Q: The target is a Halobacterial output domain-containing protein from Halobacteria.

Target sequence: MAPSTPRDSDTSPDLLVDIVETLETHGLPSDSYQLHDAVDVEALERLLVSSAGDVEVRFTVEGIQLVVTQDGVDVLLDEPAGSPDH

Starting minibinder sequence: PPPKGIVIRIRQYPEENLIYIFIFTKKLSPRVVYELEYGKMSMNEFKRKAREYGPKLIIEVRDTEPLSEKQIRDFAEAQARQLLASQ

This is the structural model for those sequences.
């Protein structure tokens, strides 16, 4: 039995969920912030979908810097000037 | 009391494929709810003015293909409308 492969664009309209889960994984529970104060997620998704090239959007929620691309959501670690090693 | 206006300043650095969007509030005339300005100032001056006015949102956008002015404007205006709705 071949498993059905859903469409390749598995970045469903769940970008909001991905952001919230990423923040929770890094210690920021969903009841401690208001995401709509940081970013319009629907507008962000429209920008990502409509872009012909790779787009990287960075914004900050409660001191945590997120990076969002067409591939997903991640966190940028706080980086001291000139020292990549911790 | 009338809401504060939203100022959106966009600075593109094509050689670095980088777009900064700074969104902050300031008192505007009673009939103006937001302004959109493309920056003609240095990056350092743009960031300094944004800090001076107390920005509500700083978004850094990077791309490998140029975004159109319409894409940038639509994104920035959506952010501004959300901030205005939350006032």
């Amino acid at each position: 039995m071949a498993p059905s492969t859903p469409r390749d664009s598995d970045t469903s309209p769940d970008l909001l969920v991905d952001i919230v889960e990423t923040l929770e994984t890094h210690g920021l529970p969903s009841d401690s912030y208001q995401l709509h104060d940081a970013v319009d997620v629907e507008a962000l998704e429209r920008l990502l979908v409509s872009s012909a090239g790779d787009v990287e959007v960075r914004f900050t929620v409660e001191g945590i810097q997120l990076v969002v691309t067409q591939d997903g959501v991640d966190v940028l670690l706080d980086e001291p000037a000139g020292s990549p090693d911790h | 009391p009338p809401p504060k206006g939203i100022v959106i300043r966009i600075r593109q650095y094509p050689e670095e494929n980088l777009i900064y969007i700074f969104i902050f509030t300031k008192k505007l005339s009673p009939r103006v709810v937001y302004e959109l300005e493309y920056g003609k100032m240095s990056m350092n001056e743009f960031k300094r003015k944004a800090r001076e006015y107390g920005p509500k949102l700083i978004i850094e956008v990077r791309d490998t293909e140029p975004l159109s002015e319409k894409q940038i404007r639509d994104f920035a205006e959506a952010q501004a409308r959300q901030l205005l709705a939350s006032q």

A: All structures and binding outcomes here are computed predictions, and none has been measured in an experiment.

Q: What happens when the binder's Val61 goes to Ile and Gln79 to Lys?

A: Predicted affinity falls. Val61, in the binder's third strand, originally rests against target Val57. Gln79, in its third helix, touches target Val39 and Asp40 and hydrogen-bonds to the Asp40 backbone. The variant has no reliable bound arrangement, and the effects of the two replacements cannot be separated. The starting design remains the current lead.

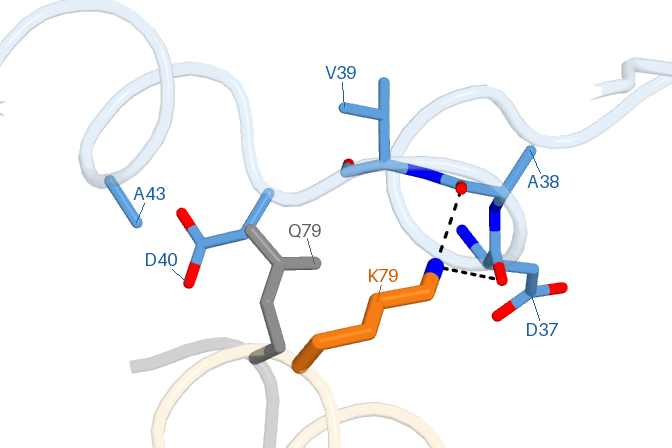
Gln79 to Lys near target Val39 and Asp40, with the old side chain gray, the new one orange and target residues blue. Each close-up shows one of several predicted models, with close polar atoms joined by dashes; the description keeps to bonds found in a majority of the models.

Q: What about Gln71 to Tyr with Ala78 to Tyr, both in the binder's third helix?

A: This variant is predicted to bind worse. Gln71 hydrogen-bonds to the side chain and backbone of target Ser50, while Ala78 only grazes target Asp40, Ala43 and Arg46. With the tyrosines, the binder's placement becomes uncertain. Lost hydrogen bonds or added bulk could be responsible.

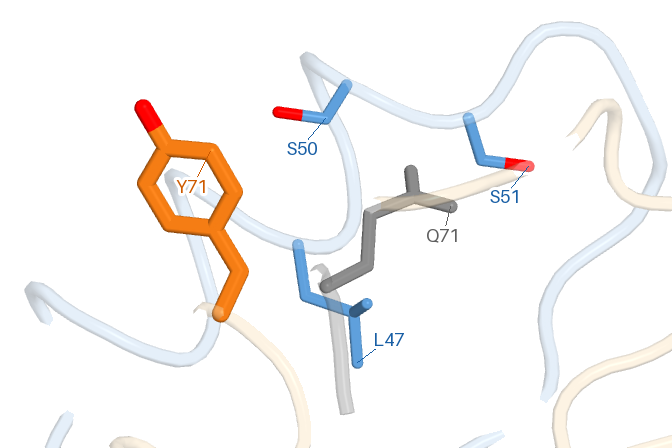
Gln71 to Tyr beside target Leu47, Ser50 and Ser51.

Q: How does Ile59 to Glu fare in the binder's third strand?

A: The predicted effect is negative, and no dependable complex emerges. Ile59 makes only glancing contact with target Val57, Arg58 and Phe59, so direct contacts explain little. Its branched, nonpolar side chain may support the strand in a way that charged glutamate cannot.

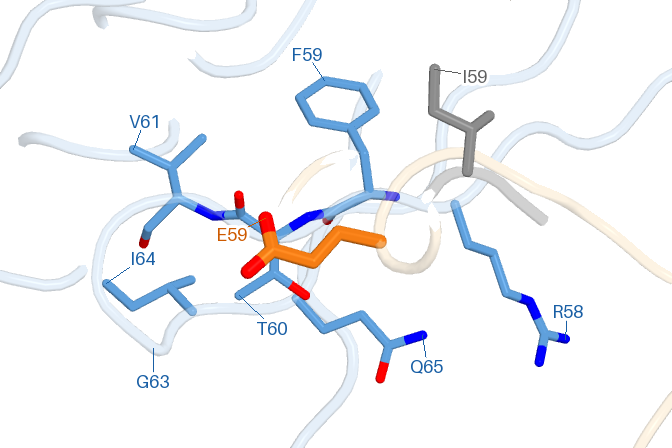
Ile59 to Glu, overlaid on the earlier pose, near target Arg58, Phe59 and Thr60.

Q: Suppose the binder takes Val61 to Glu and Thr64 to Tyr?

A: The modelled interaction gets weaker, with the docking left unresolved. Glutamate puts a charge where Val61 meets nonpolar target Val57. Tyrosine enlarges a loop position where Thr64 hydrogen-bonds to the backbone of target Asp54. Either could disturb the fit.

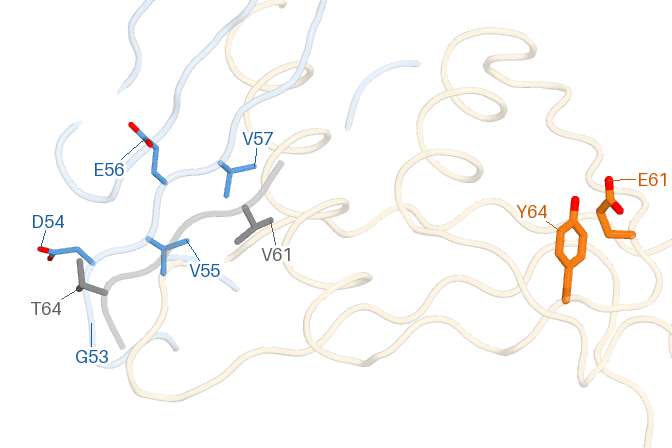
Val61 to Glu and Thr64 to Tyr, overlaid on the earlier pose, along target Gly53 through Val57.

Q: And Glu35 to Arg in the binder's first helix, with Leu67 to Phe in a loop?

A: The pair is expected to reduce affinity. Glu35 has no consistent target partner, whereas Leu67 lies against target Leu47. A rigid phenyl ring might fit there less easily, but the variant cannot be placed with confidence, and the charge reversal may also matter.

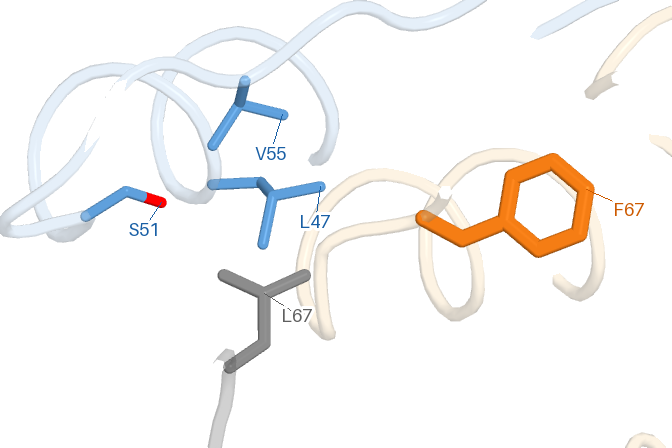
Leu67 to Phe, overlaid on the earlier pose, near target Leu47, Ser51 and Val55.

Q: What do Gly54 to Glu and Lys70 to Glu do to the binder?

A: Predicted affinity stays about the same. These positions, in a loop and the third helix, have no steady contact with the target before or after. Elsewhere, binder Arg62 loses its salt bridge to target Glu56, suggesting that this bridge is dispensable. Neither replacement is kept.

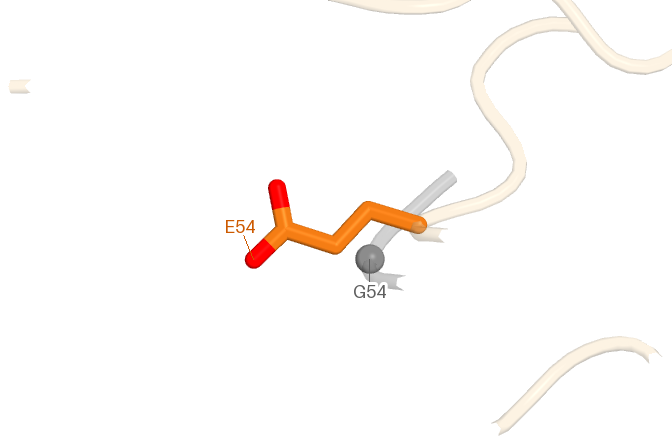
Gly54 to Glu, with no target residue near enough to be drawn.

Q: How about Ile59 to Gln in the binder?

A: It is predicted to bind worse, with no well-defined position on the target. Since neutral glutamine and charged glutamate both do poorly, charge alone is an unlikely explanation. The position may need isoleucine's hydrophobicity or its preference for strands, despite its scant contact with the target.

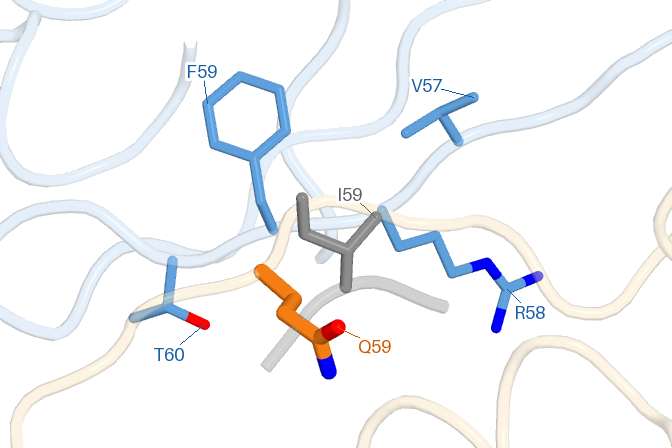
Ile59 to Gln, overlaid on the earlier pose, beside target Val57, Arg58 and Phe59.

Q: What if the binder combines Glu65 to Thr with Gln71 to Tyr?

A: Predicted affinity falls, and the bound geometry is uncertain. In the current lead, loop residue Glu65 leans on target Gly53 and Gln71 bonds to target Ser50. Both variants containing Tyr71 fare worse, hinting that a flexible amide suits Ser50 better than a large ring, though neither isolates that replacement.

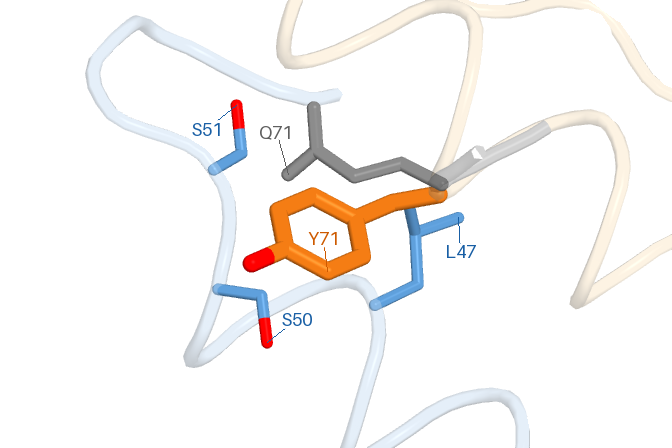
Gln71 to Tyr near target Leu47, Ser50 and Ser51.

Q: What does Leu57 to Arg do in the binder's third strand?

A: Predicted affinity rises sharply. Leucine simply touches target Ala38. Arginine lies against target Ala38 and Val39 and hydrogen-bonds to the backbone of His36 and Ala38. Its long side chain ends in a group rich in hydrogen-bond donors, which probably suits the backbone carbonyls there. Binder Gln79 gives up its contact with target Val39, but the variant still becomes the current lead.

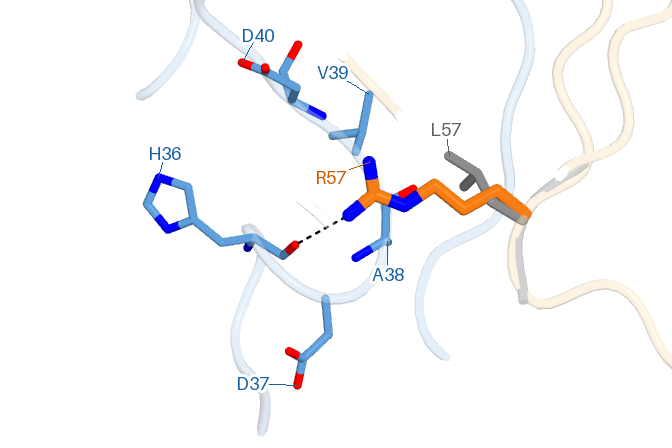
Leu57 to Arg beside target His36 through Asp40.

Q: From there, what about Arg57 to Lys with Gln71 to Glu in the binder?

A: The modelled interaction gets much weaker, and no trustworthy complex remains. Lysine keeps the positive charge but lacks arginine's broad hydrogen-bonding tip. Glutamate keeps glutamine's shape but cannot donate a hydrogen bond to target Ser50. Either seemingly conservative replacement could be costly, and both are dropped.

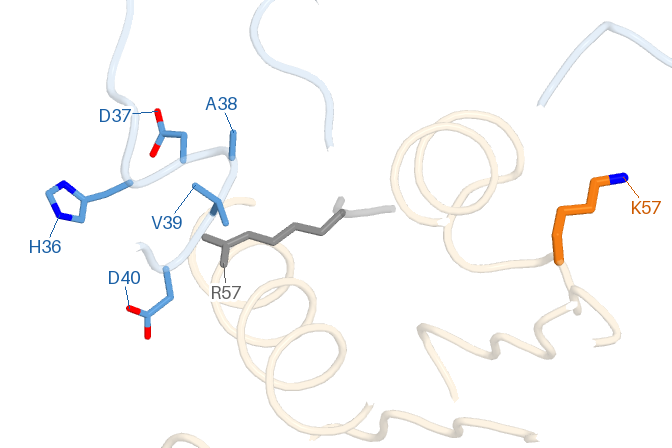
Arg57 to Lys, overlaid on the earlier pose, near target His36 through Asp40.

Q: How does the binder respond to Glu60 to Val?

A: The predicted effect is negative. This third-strand position keeps its backbone hydrogen bond with target Arg58 but no longer packs against that residue. Although valine generally suits strands, the longer, negatively charged glutamate seems a better neighbour for arginine.

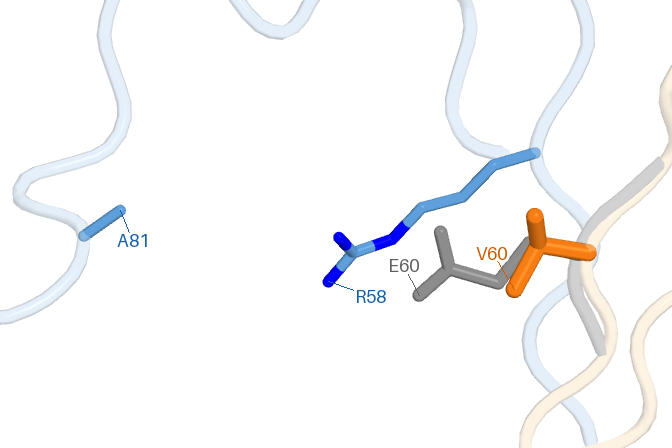
Glu60 to Val with target Arg58 and Ala81.

Q: And Glu65 to Ser in the binder's loop?

A: Predicted binding is essentially unchanged. Serine preserves the contact with target Gly53, and binder Leu67 picks up contacts with target Ser51 and Val55, without a net benefit. Position 65 apparently does not require a charge. The current lead keeps Glu65.

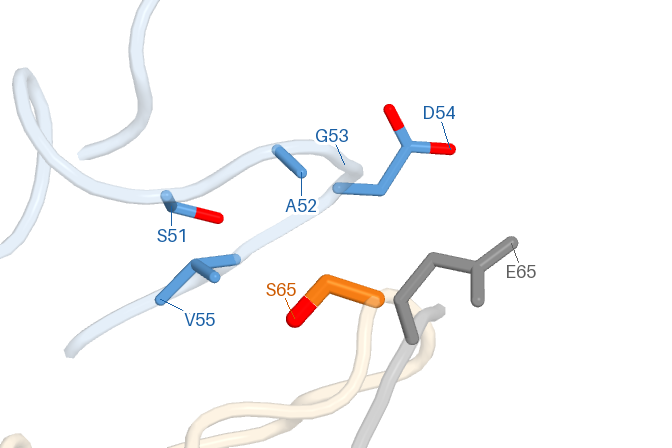
Glu65 to Ser beside target Ser51 through Val55.

Q: What comes of Arg57 to Met together with Glu65 to Ala in the binder?

A: The pair is expected to reduce affinity. Methionine sits against target Asp37 and Ala38 but loses arginine's hydrogen bonds, while alanine scarcely reaches target Gly53. New contacts from binder Gln79 to target Val39 and binder Ser86 to target His36 do not compensate. The missing hydrogen bonds are a plausible cause, though alanine may contribute.

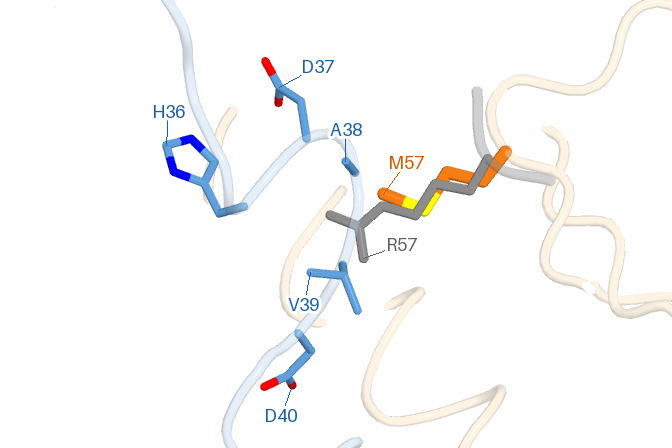
Arg57 to Met near target His36, Asp37 and Ala38.

Q: What about Met43 to Pro in the binder's second helix, with Asp63 to Pro in its third strand?

A: This variant is predicted to bind better and becomes the current lead. Position 43 still has no regular target contact, and position 63 still only brushes target Asp54 and Val55. Binder Arg62 gains packing against target Arg58. Proline might restrain the backbone helpfully, or removing a negative charge near target Asp54 might help, but the contacts do not settle which replacement matters.

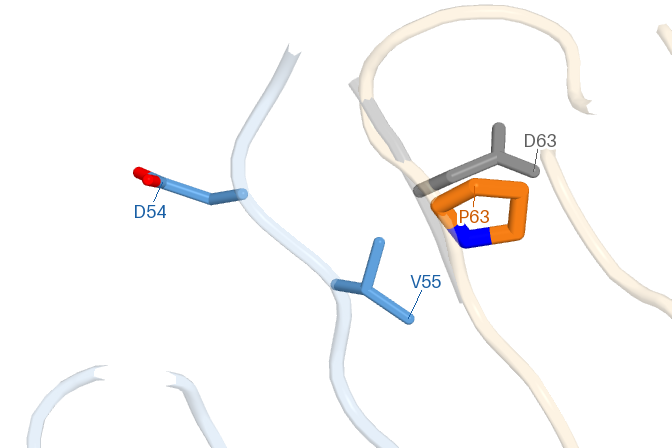
Asp63 to Pro beside target Asp54 and Val55.

Q: How do Glu60 to Asn and Glu65 to Asp affect that binder?

A: The modelled interaction gets weaker. In the current lead, Glu60 packs against target Arg58 and forms a salt bridge with it, whereas asparagine retains only the backbone hydrogen bond. Asp65 merely skims target Ala52 and Gly53. Shorter reach at either position, or the lost charge at 60, could explain the decline, and both glutamates stay.

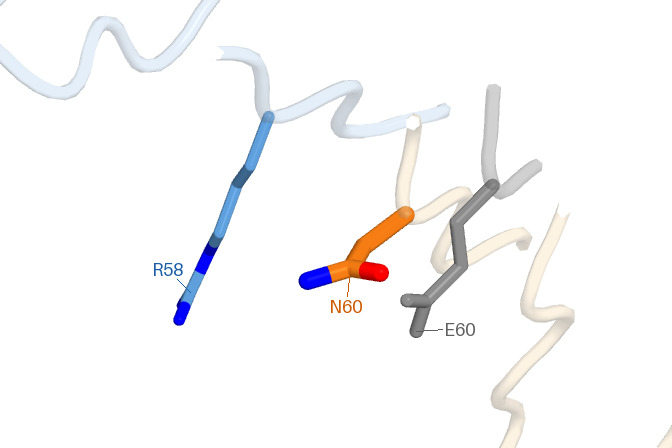
Glu60 to Asn next to target Arg58.

Q: What does the binder's Val61 to Ile do alone?

A: The predicted effect is neutral. Isoleucine rests on target Val57 just as valine does, and its extra carbon finds no new partner. The current lead is unchanged.

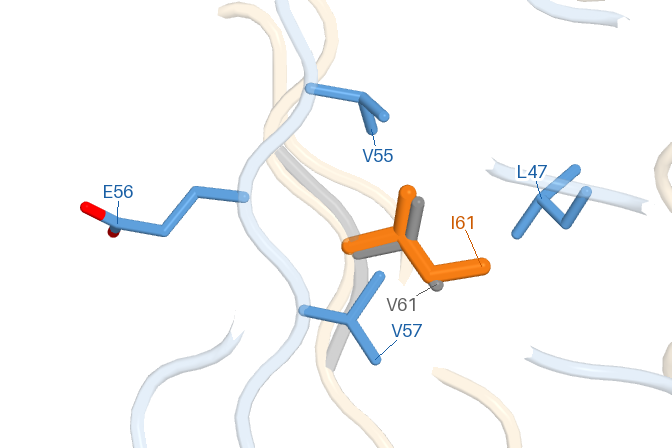
Val61 to Ile near target Leu47, Val55 and Val57.

Q: And Val61 to Ile with Glu37 to Gln, in the binder's first helix?

A: Together they are expected to enhance affinity, and both join the current lead. Ile61 now reaches target Leu47 as well as Val57, extending the nonpolar contact. Binder position 37 has no steady target partner in either form. Since isoleucine alone makes little difference, Gln37 appears to help indirectly, perhaps by reducing negative charge on a binder facing an acidic target.

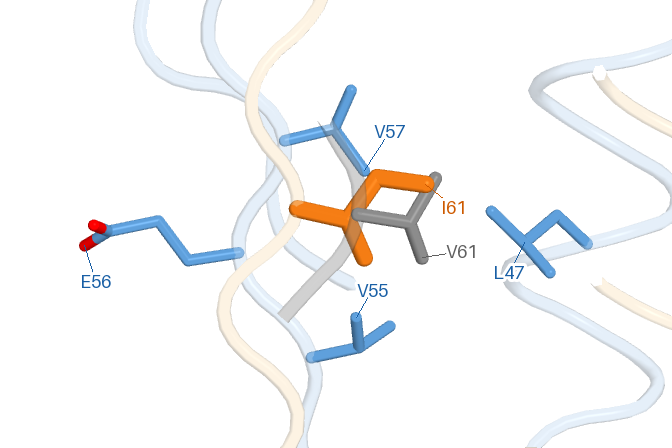
Val61 to Ile among target Leu47, Val55, Glu56 and Val57.

Q: What happens with the binder's Ala78 to Tyr by itself?

A: Predicted affinity holds roughly steady, so the replacement is not kept. Tyrosine settles against target Ala43, which alanine only approaches, but the extra contact brings no clear advantage. This tolerance points toward Tyr71 as the problem in the earlier double-tyrosine variant, although the surrounding binder now differs.

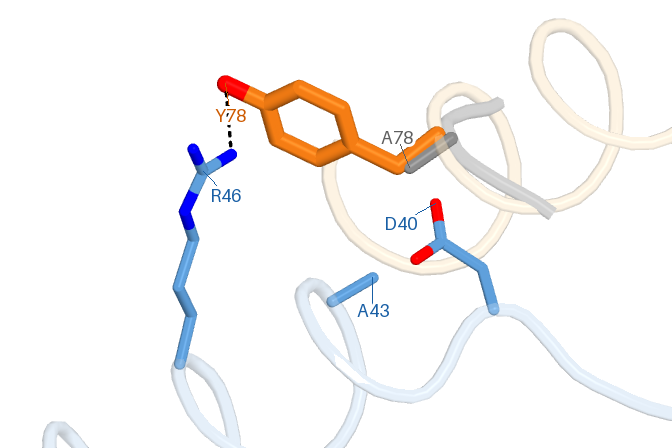
Ala78 to Tyr near target Asp40, Ala43 and Arg46.

Q: Which design ranks highest overall?

A: The binder carrying Glu37 to Gln, Met43 to Pro, Leu57 to Arg, Val61 to Ile and Asp63 to Pro. It is predicted to bind far better than the start, with a confidently modelled interface.

Its sequence: PPPKGIVIRIRQYPEENLIYIFIFTKKLSPRVVYELQYGKMSPNEFKRKAREYGPKRIIEIRPTEPLSEKQIRDFAEAQARQLLASQ

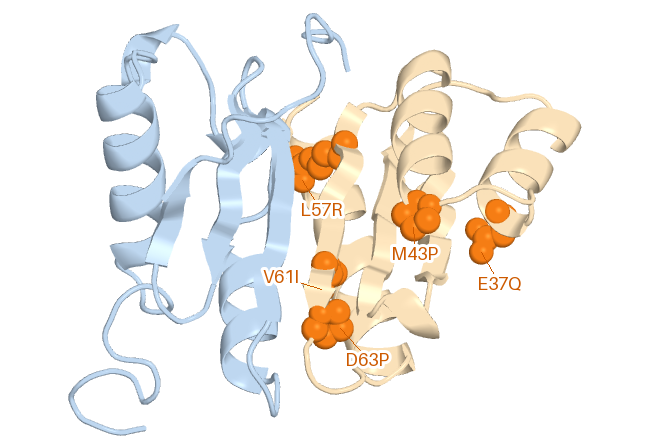
The whole final complex, with the target pale blue, the binder pale orange and side chains that differ from the start as orange spheres.

Q: What does this target want from a binder?

A: The predictions favor a strand and adjoining loop that pair with the target's backbone, joining binder Glu60, Arg62 and Thr64 to target Arg58, Glu56 and Asp54, respectively. The clearest side-chain preference is arginine at binder position 57, which in the best design hydrogen-bonds to the backbone of target His36, Asp37 and Ala38. They also favor glutamate at 60 opposite target Arg58, isoleucine at 59, and a branched nonpolar residue at 61 against target Val57, ideally reaching Leu47.

The binder's third helix supplies the other side of the modelled interface. Phe75, which no variant alters, covers target Ala43, Leu44 and Leu47. Around it, binder Gln71, Gln79 and Gln82 offer hydrogen bonds to target Ser50, Asp40 and His36, respectively.

The predictions disfavor glutamate or glutamine at binder position 59 and valine at 60. Less certainly, because the evidence comes from paired replacements, they argue against lysine or methionine at 57, asparagine at 60, glutamate at 61, and tyrosine or glutamate at 71.